# Mutating a minibinder against an ArsC family protein

The target, an ArsC family protein or one domain of it: MQPPTAKELSAWQKQSGLPLKRYFNTSGLQYRALGLKERLPEMTEREQLELLAADGMLVKRPILVTDTAVLVGFRETEWEGML

The starting minibinder, 76 residues long: HVTYRFTLGNLTLIVPREGEPVLPRTPEEAVELLVPAILAGARDEGIDEAALRRWLSRFLNDYFANPGDSRIEISQ

A model of the two together, with the target as the first chain:
């Protein structure tokens, strides 16, 4: 499954309860090059999911998928509990 | 670029990375492969690198020690 598909991202977003913006690598060069800070508010969720699926470097890293949660971006206290 | 998916049991760690696909063969190789990729995409998030290395080492040591419960996918 490569890169994360729009279907996977949509499912992860629903399971995590996080806003879709959290899945974007907002500090990344590609995010800045595409002007996404200004563009995202004008895009639909479908357009955002398709953009993330088309360019895996826009996807925030790392992601941890578990039976009960989807964690996006490393945070020590949250991630320690998953091992 | 490539995306790495490391599955250990019910956990899947997903890391997009720029560069050529490389198959890590030890926990140490995997940590050194993944840490720079994660830090490069997270400059504004203030990730504690030492904490990241500790977490990844624990996950990957278990991953390599349990080959019957482990799976890797590397894809473009």
């Amino acid at each position: 499954m490569q890169p994360p598909t729009a279907k996977e991202l949509s499912a992860w977003q629903k399971q995590s309860g996080l806003p879709l913006k959290r899945y974007f690598n907002t500090s990344g060069l590609q995010y800045r090059a595409l002007g996404l800070k200004e563009r995202l508010p004008e895009m639909t969720e479908r357009e955002q999911l398709e953009l993330l699926a088309a360019d895996g470097m826009l996807v925030k890293r790392p992601i941890l998928v578990t039976d009960t949660a989807v964690l996006v971006g490393f945070r020590e206290t949250e991630w320690e509990g998953m091992l | 670029h490539v995306t790495y998916r490391f599955t250990l049991g019910n956990l899947t760690l997903i890391v997009p990375r720029e560069g050529e696909p490389v198959l890590p063969r030890t926990p140490e190789e995997a940590v050194e492969l993944l840490v720079p990729a994660i830090l490069a995409g997270a400059r504004d998030e203030g990730i504690d690198e030492a904490a990241l290395r500790r977490w990844l080492s624990r996950f990957l040591n278990d991953y390599f020690a349990n080959p019957g419960d482990s799976r890797i996918e590397i894809s473009q």

The binder's second strand paired with the target's backbone at I63 and V65. Its first helix lay against the target loops carrying S27, K60, R61 and P62, while its second helix covered a hydrophobic patch formed by target L64, F74, W79 and L83. All structures and binding effects here are computed predictions, not experimental findings.

## L11->V, I14->V and A37->G

This variant was predicted to bind about as well as the start. Binder V14 kept the strand pairing and its contact with target W12 but stopped packing against target I63. Binder V11 added target L64, while G37 lost a backbone hydrogen bond to target R61. Gains and losses may have cancelled.

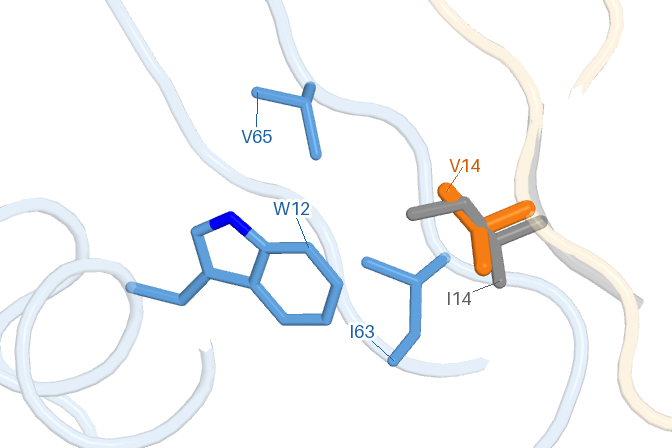
I14->V beside target W12, I63 and V65, with the old side chain gray, the new one orange and target residues blue. Throughout, dashed lines are the polar contacts of just the one model drawn; a bond that most other predictions lack is treated as absent in the text.

## I38->V and W55->L

The pair was predicted to be tolerated, without benefit. Binder V38 still rested on target P62. In the second helix, leucine gave up target L64, L83 and tryptophan's hydrogen bond to the W79 backbone, but reached target E76 and E80, perhaps in compensation.

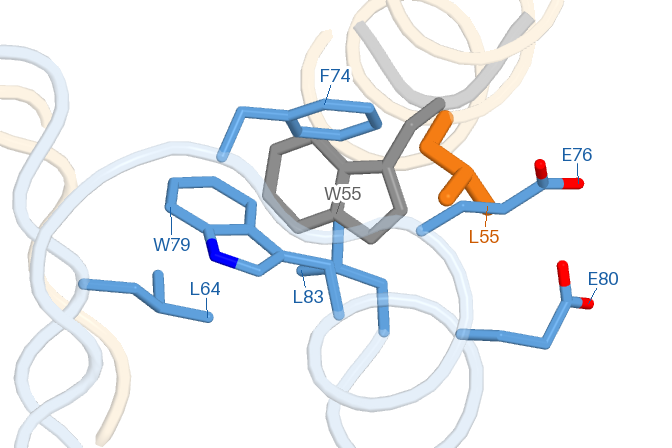
W55->L among target L64, F74, E76, W79, E80 and L83.

## R5->K, N10->I and S75->N

These mutations were expected to hurt. Binder K5 preserved the salt bridge to target E8, but isoleucine could not replace asparagine's hydrogen bond to target D67, and binder N75 only grazed target Q2. The binder shifted, losing its backbone pairing with target V65.

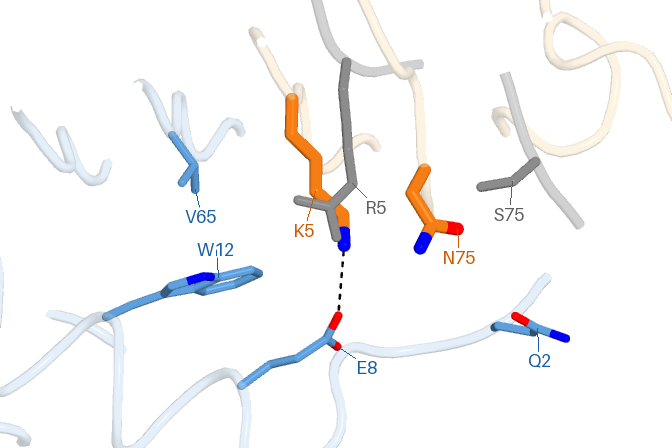
R5->K and S75->N near target Q2, E8 and W12, with the old binder overlaid on the new pose.

## P16->I

This variant was predicted to bind more tightly. Proline, in the second strand, had leaned on target R61. Isoleucine kept the backbone hydrogen bond there and reached target P4, G56 and V59, probably filling a largely nonpolar space better. This became the best design so far.

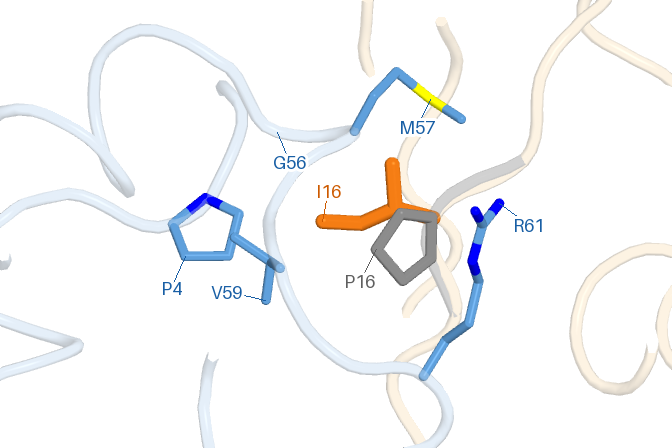
P16->I with target P4, G56, V59 and R61.

## L13->F, E18->M and E73->D

Weaker binding was predicted for this combination. The bulkier binder F13 traded target W79 for L64, while binder M18 and D73 lost their holds on target M57 and M1, respectively. Any of these changes could have contributed.

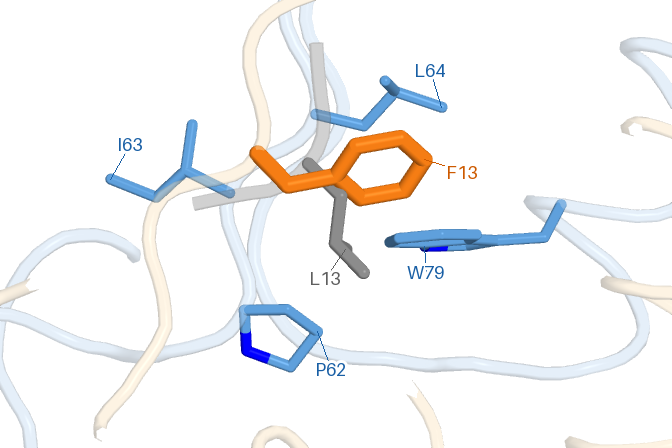
L13->F near target P62, I63, L64 and W79.

## I38->V and A40->E

Together, these first-helix mutations were predicted to be advantageous, and both were carried forward. Valine sat on target P62 as isoleucine had. Alanine had made no lasting contact, whereas glutamate brushed target R61. Charge attraction may have helped, but so light a contact does not clearly explain the gain.

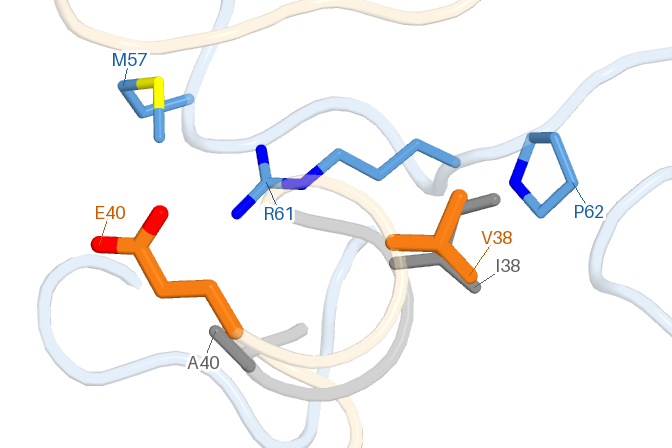
I38->V and A40->E beside target M57, R61 and P62.

## H1->Q, I16->P and R43->E

The variant was predicted to bind worse. Binder Q1 gained a hydrogen bond to the backbone of target M57, and E43 removed a positive charge near target R32. Proline, however, surrendered isoleucine's packing against target P4, G56 and V59, the likeliest cause.

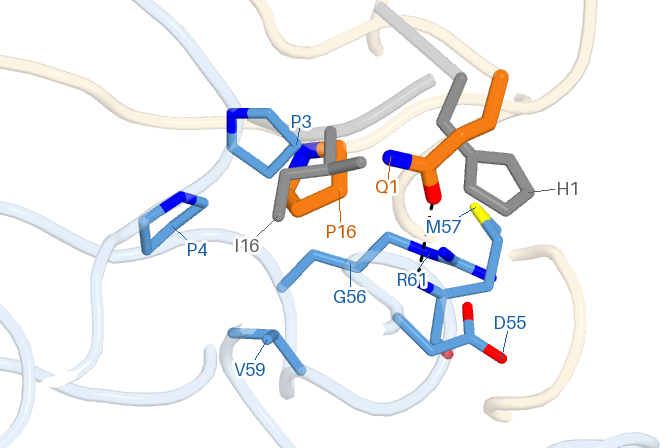
I16->P and H1->Q with target P4, G56, M57, V59 and R61.

## T12->M, L13->Q and L52->T

This set was predicted to be severely damaging. The binder could not be placed reliably, so its new contacts are unknown. Binder L13 and L52 had covered target W79 and F74, and polar replacements plausibly suited those aromatic rings poorly. Changing the strand-pairing binder T12 may also have mattered.

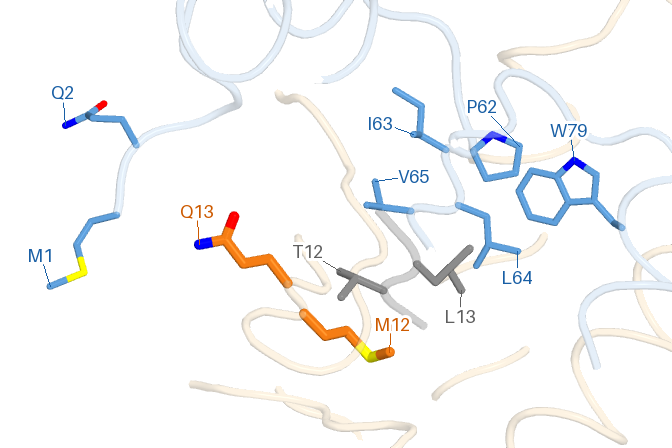
L13->Q and T12->M overlaid on the earlier pose, near target L64, V65 and W79.

## T3->V, G41->T and S75->A

Tighter binding was predicted, making this the best design so far. Glycine in the first helix had only skimmed the target. Binder T41 packed against target N25 and R61 and hydrogen-bonded to target S27, K60 and R61, suggesting that a small polar side chain suits these loops.

Binder V3 settled onto target P3 and P4, which threonine had hardly reached, and binder position 75 moved its packing from target Q2 to M1. No single mutation can take the credit.

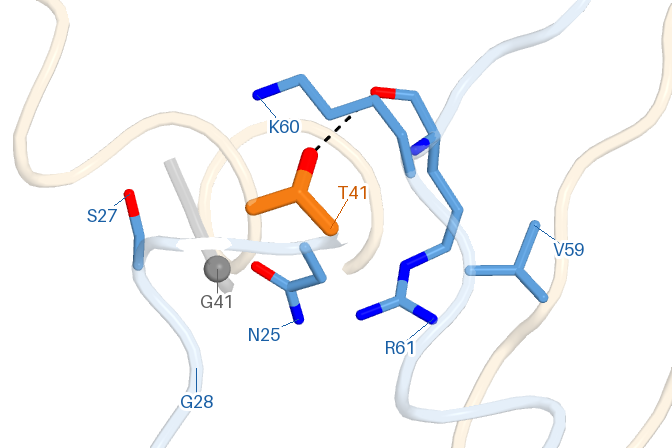
G41->T among target N25, S27, K60 and R61.

## H1->Q, R43->A and Y63->F

Predicted binding was essentially unchanged. Binder Q1 added a hydrogen bond to the backbone of target G56, while A43 lost arginine's bond to target S27. Neither aromatic residue at binder position 63 steadily touched the target.

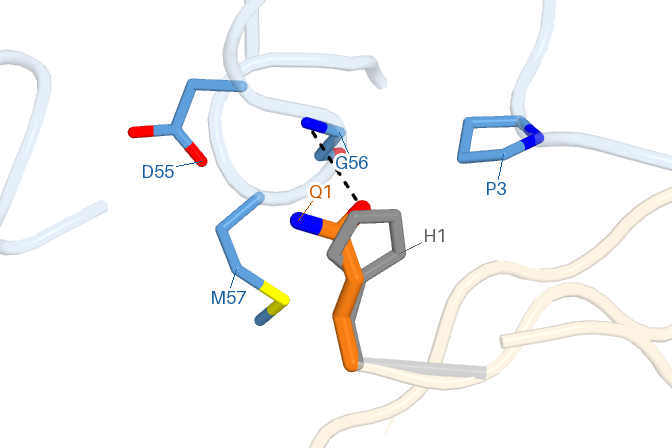
H1->Q near target P3, D55, G56 and M57.

## A51->R

This mutation was expected to neither help nor hurt. Arginine in the second helix formed a salt bridge with target E76 but lost alanine's contact with target F74, apparently an even trade.

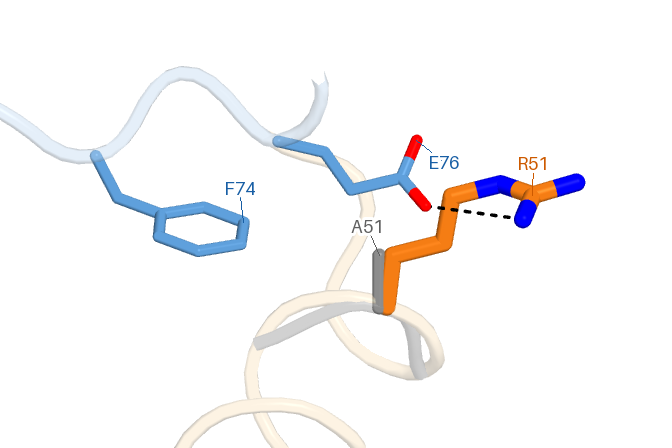
A51->R beside target F74 and E76.

## I16->K

Lysine here was predicted to bind far more weakly. It lost isoleucine's packing against target P4, G56 and V59 and placed a positive charge beside target R61. Repulsion probably compounded the loss of nonpolar contact.

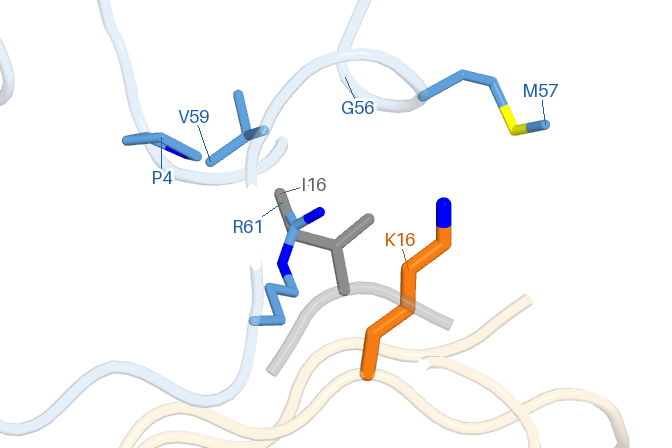
I16->K with target P4, G56, V59 and R61.

## I14->S, I16->D and E40->S

These mutations were expected to hurt badly. The isoleucines had anchored the second strand against target residues including W12 and V59. In the best design so far, binder E40 had a hydrogen bond to target N25 and a salt bridge to target R61. The variant took a different pose in which none of the replacements held a contact, plausibly because the strand had lost its hydrophobic face.

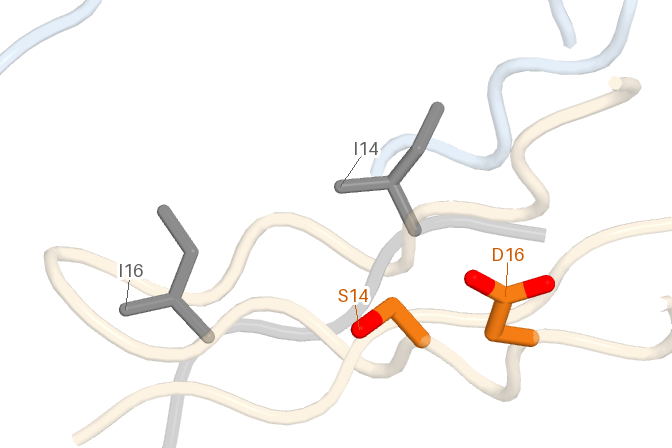
I16->D and I14->S, with the old binder overlaid on the new pose and no target residues drawn.

## R5->W and W55->M

The pair was predicted to bind much worse. Binder W5 exchanged the salt bridge with target E8 for packing against target M1, P4 and W12. Binder M55 lost target L64 and the hydrogen bond to target W79. Leucine had been tolerated with similar losses in an earlier design, so suspicion falls on R5->W, though it was never tested alone.

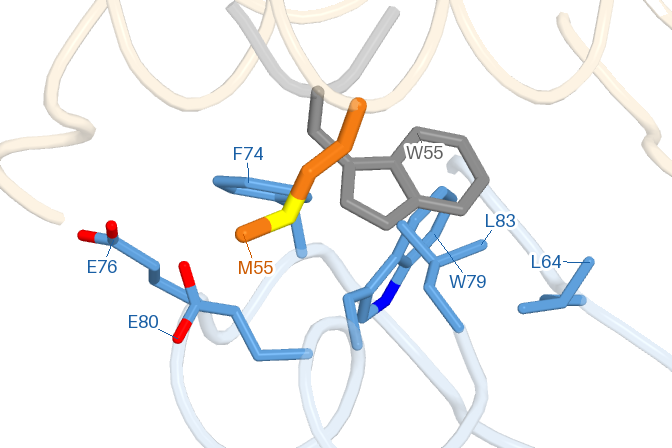
W55->M among target L64, F74, E76, W79, E80 and L83.

## V38->F

This mutation was predicted to be damaging. Phenylalanine still touched target P62, but neighboring binder A37 and E40 lost their hydrogen bonds to target R61 and N25, respectively. The ring may have been too bulky for a spot that accepted valine and isoleucine.

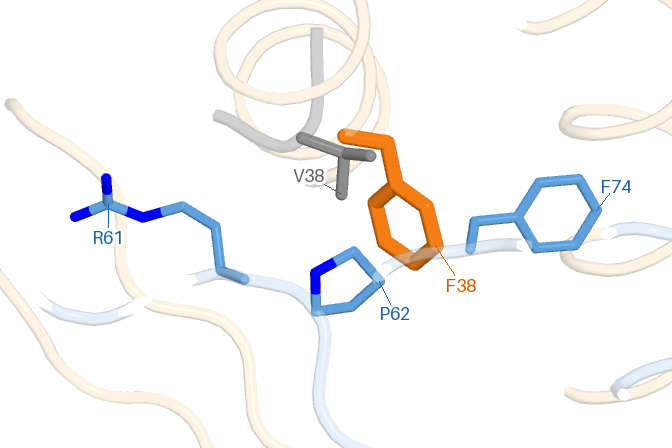
V38->F near target R61, P62 and F74.

## R43->Q

Glutamine was predicted to be tolerated, with no gain. It only grazed target S27, where arginine had packed and hydrogen-bonded, suggesting that this interaction contributed little.

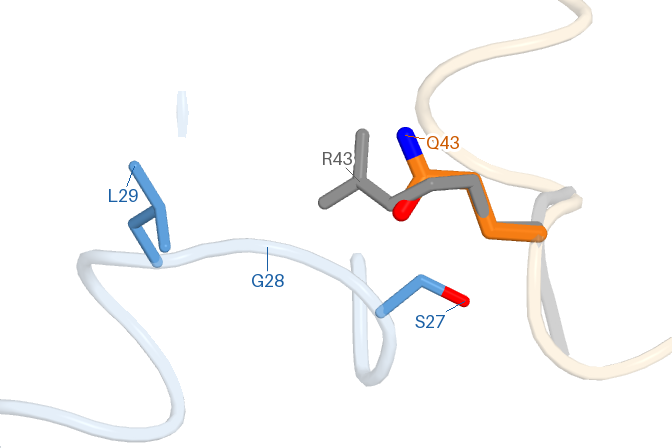
R43->Q beside target S27, G28 and L29.

## V3->K and A37->S

Much weaker binding was predicted for this variant. Binder S37 retained the backbone hydrogen bond to target R61. Lysine abandoned valine's packing against target P3 and P4 and bonded to the backbone of target Q2 instead. A charged side chain may suit that proline surface poorly, although the serine could share the blame.

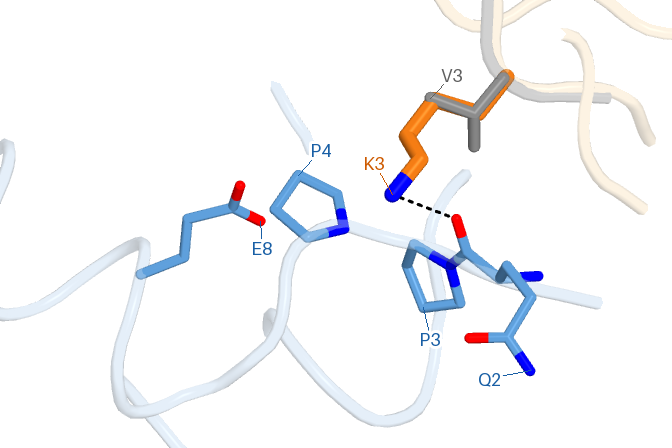
V3->K with target Q2, P3, P4 and E8.

## V3->Y, L13->M and I14->L

This variant was predicted to bind about as well as the best design so far, which stayed in place. Binder Y3 still covered target P3 and P4 and added G56. Binder M13 switched from target W79 to P62, and L14 kept the strand pairing and target W12. Preserving hydrophobic character seems to have been enough.

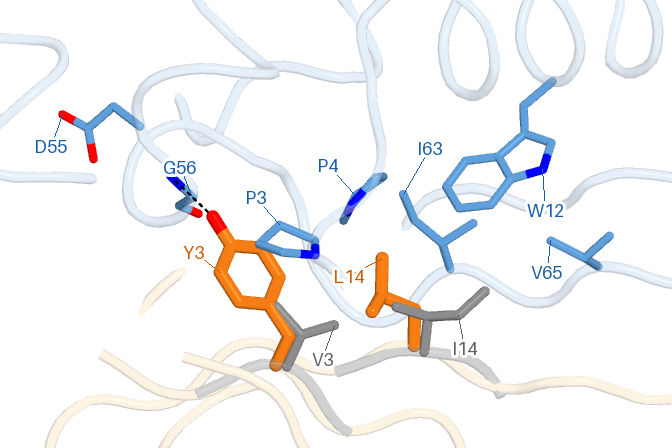
I14->L and V3->Y near target P3, P4, W12, G56 and I63.

## The final design

The best design overall carried T3->V, P16->I, I38->V, A40->E, G41->T and S75->A. It was predicted to bind far better than the start, with a confidently modelled interface.

Its sequence: HVVYRFTLGNLTLIVIREGEPVLPRTPEEAVELLVPAVLETARDEGIDEAALRRWLSRFLNDYFANPGDSRIEIAQ

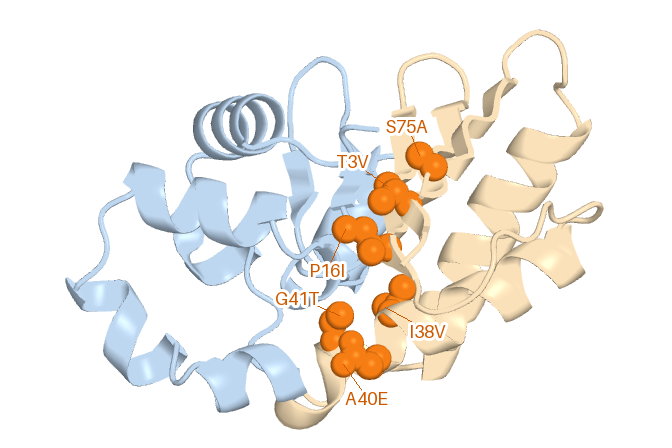
The final complex, with the target pale blue, the binder pale orange and the side chains that differ from the start as orange spheres.

## What this target wants from a binder

The predictions favor a strand that pairs with target I63 and V65 and carries hydrophobic side chains at binder positions 13, 14 and 16. The clearest evidence is for isoleucine at 16, against target P4, G56 and V59. Nearby, the favored designs covered target P3 and P4 with valine or tyrosine at binder position 3 and kept binder R5 opposite target E8.

In the binder's first helix, the predictions favor a modest aliphatic residue at 38, with glutamate at 40 and threonine at 41 facing target N25 and R61, though each arrived alongside other mutations. In the second helix, they favor keeping hydrophobic residues at 52 and 55 over target F74 and W79. Binder positions 43 and 51 appeared more forgiving.

The models argue against lysine or proline at binder position 16 and phenylalanine at 38. Less directly, they warn against lysine at 3, tryptophan at 5, and polar replacements for the binder's hydrophobic residues at 13, 14, 16 and 52.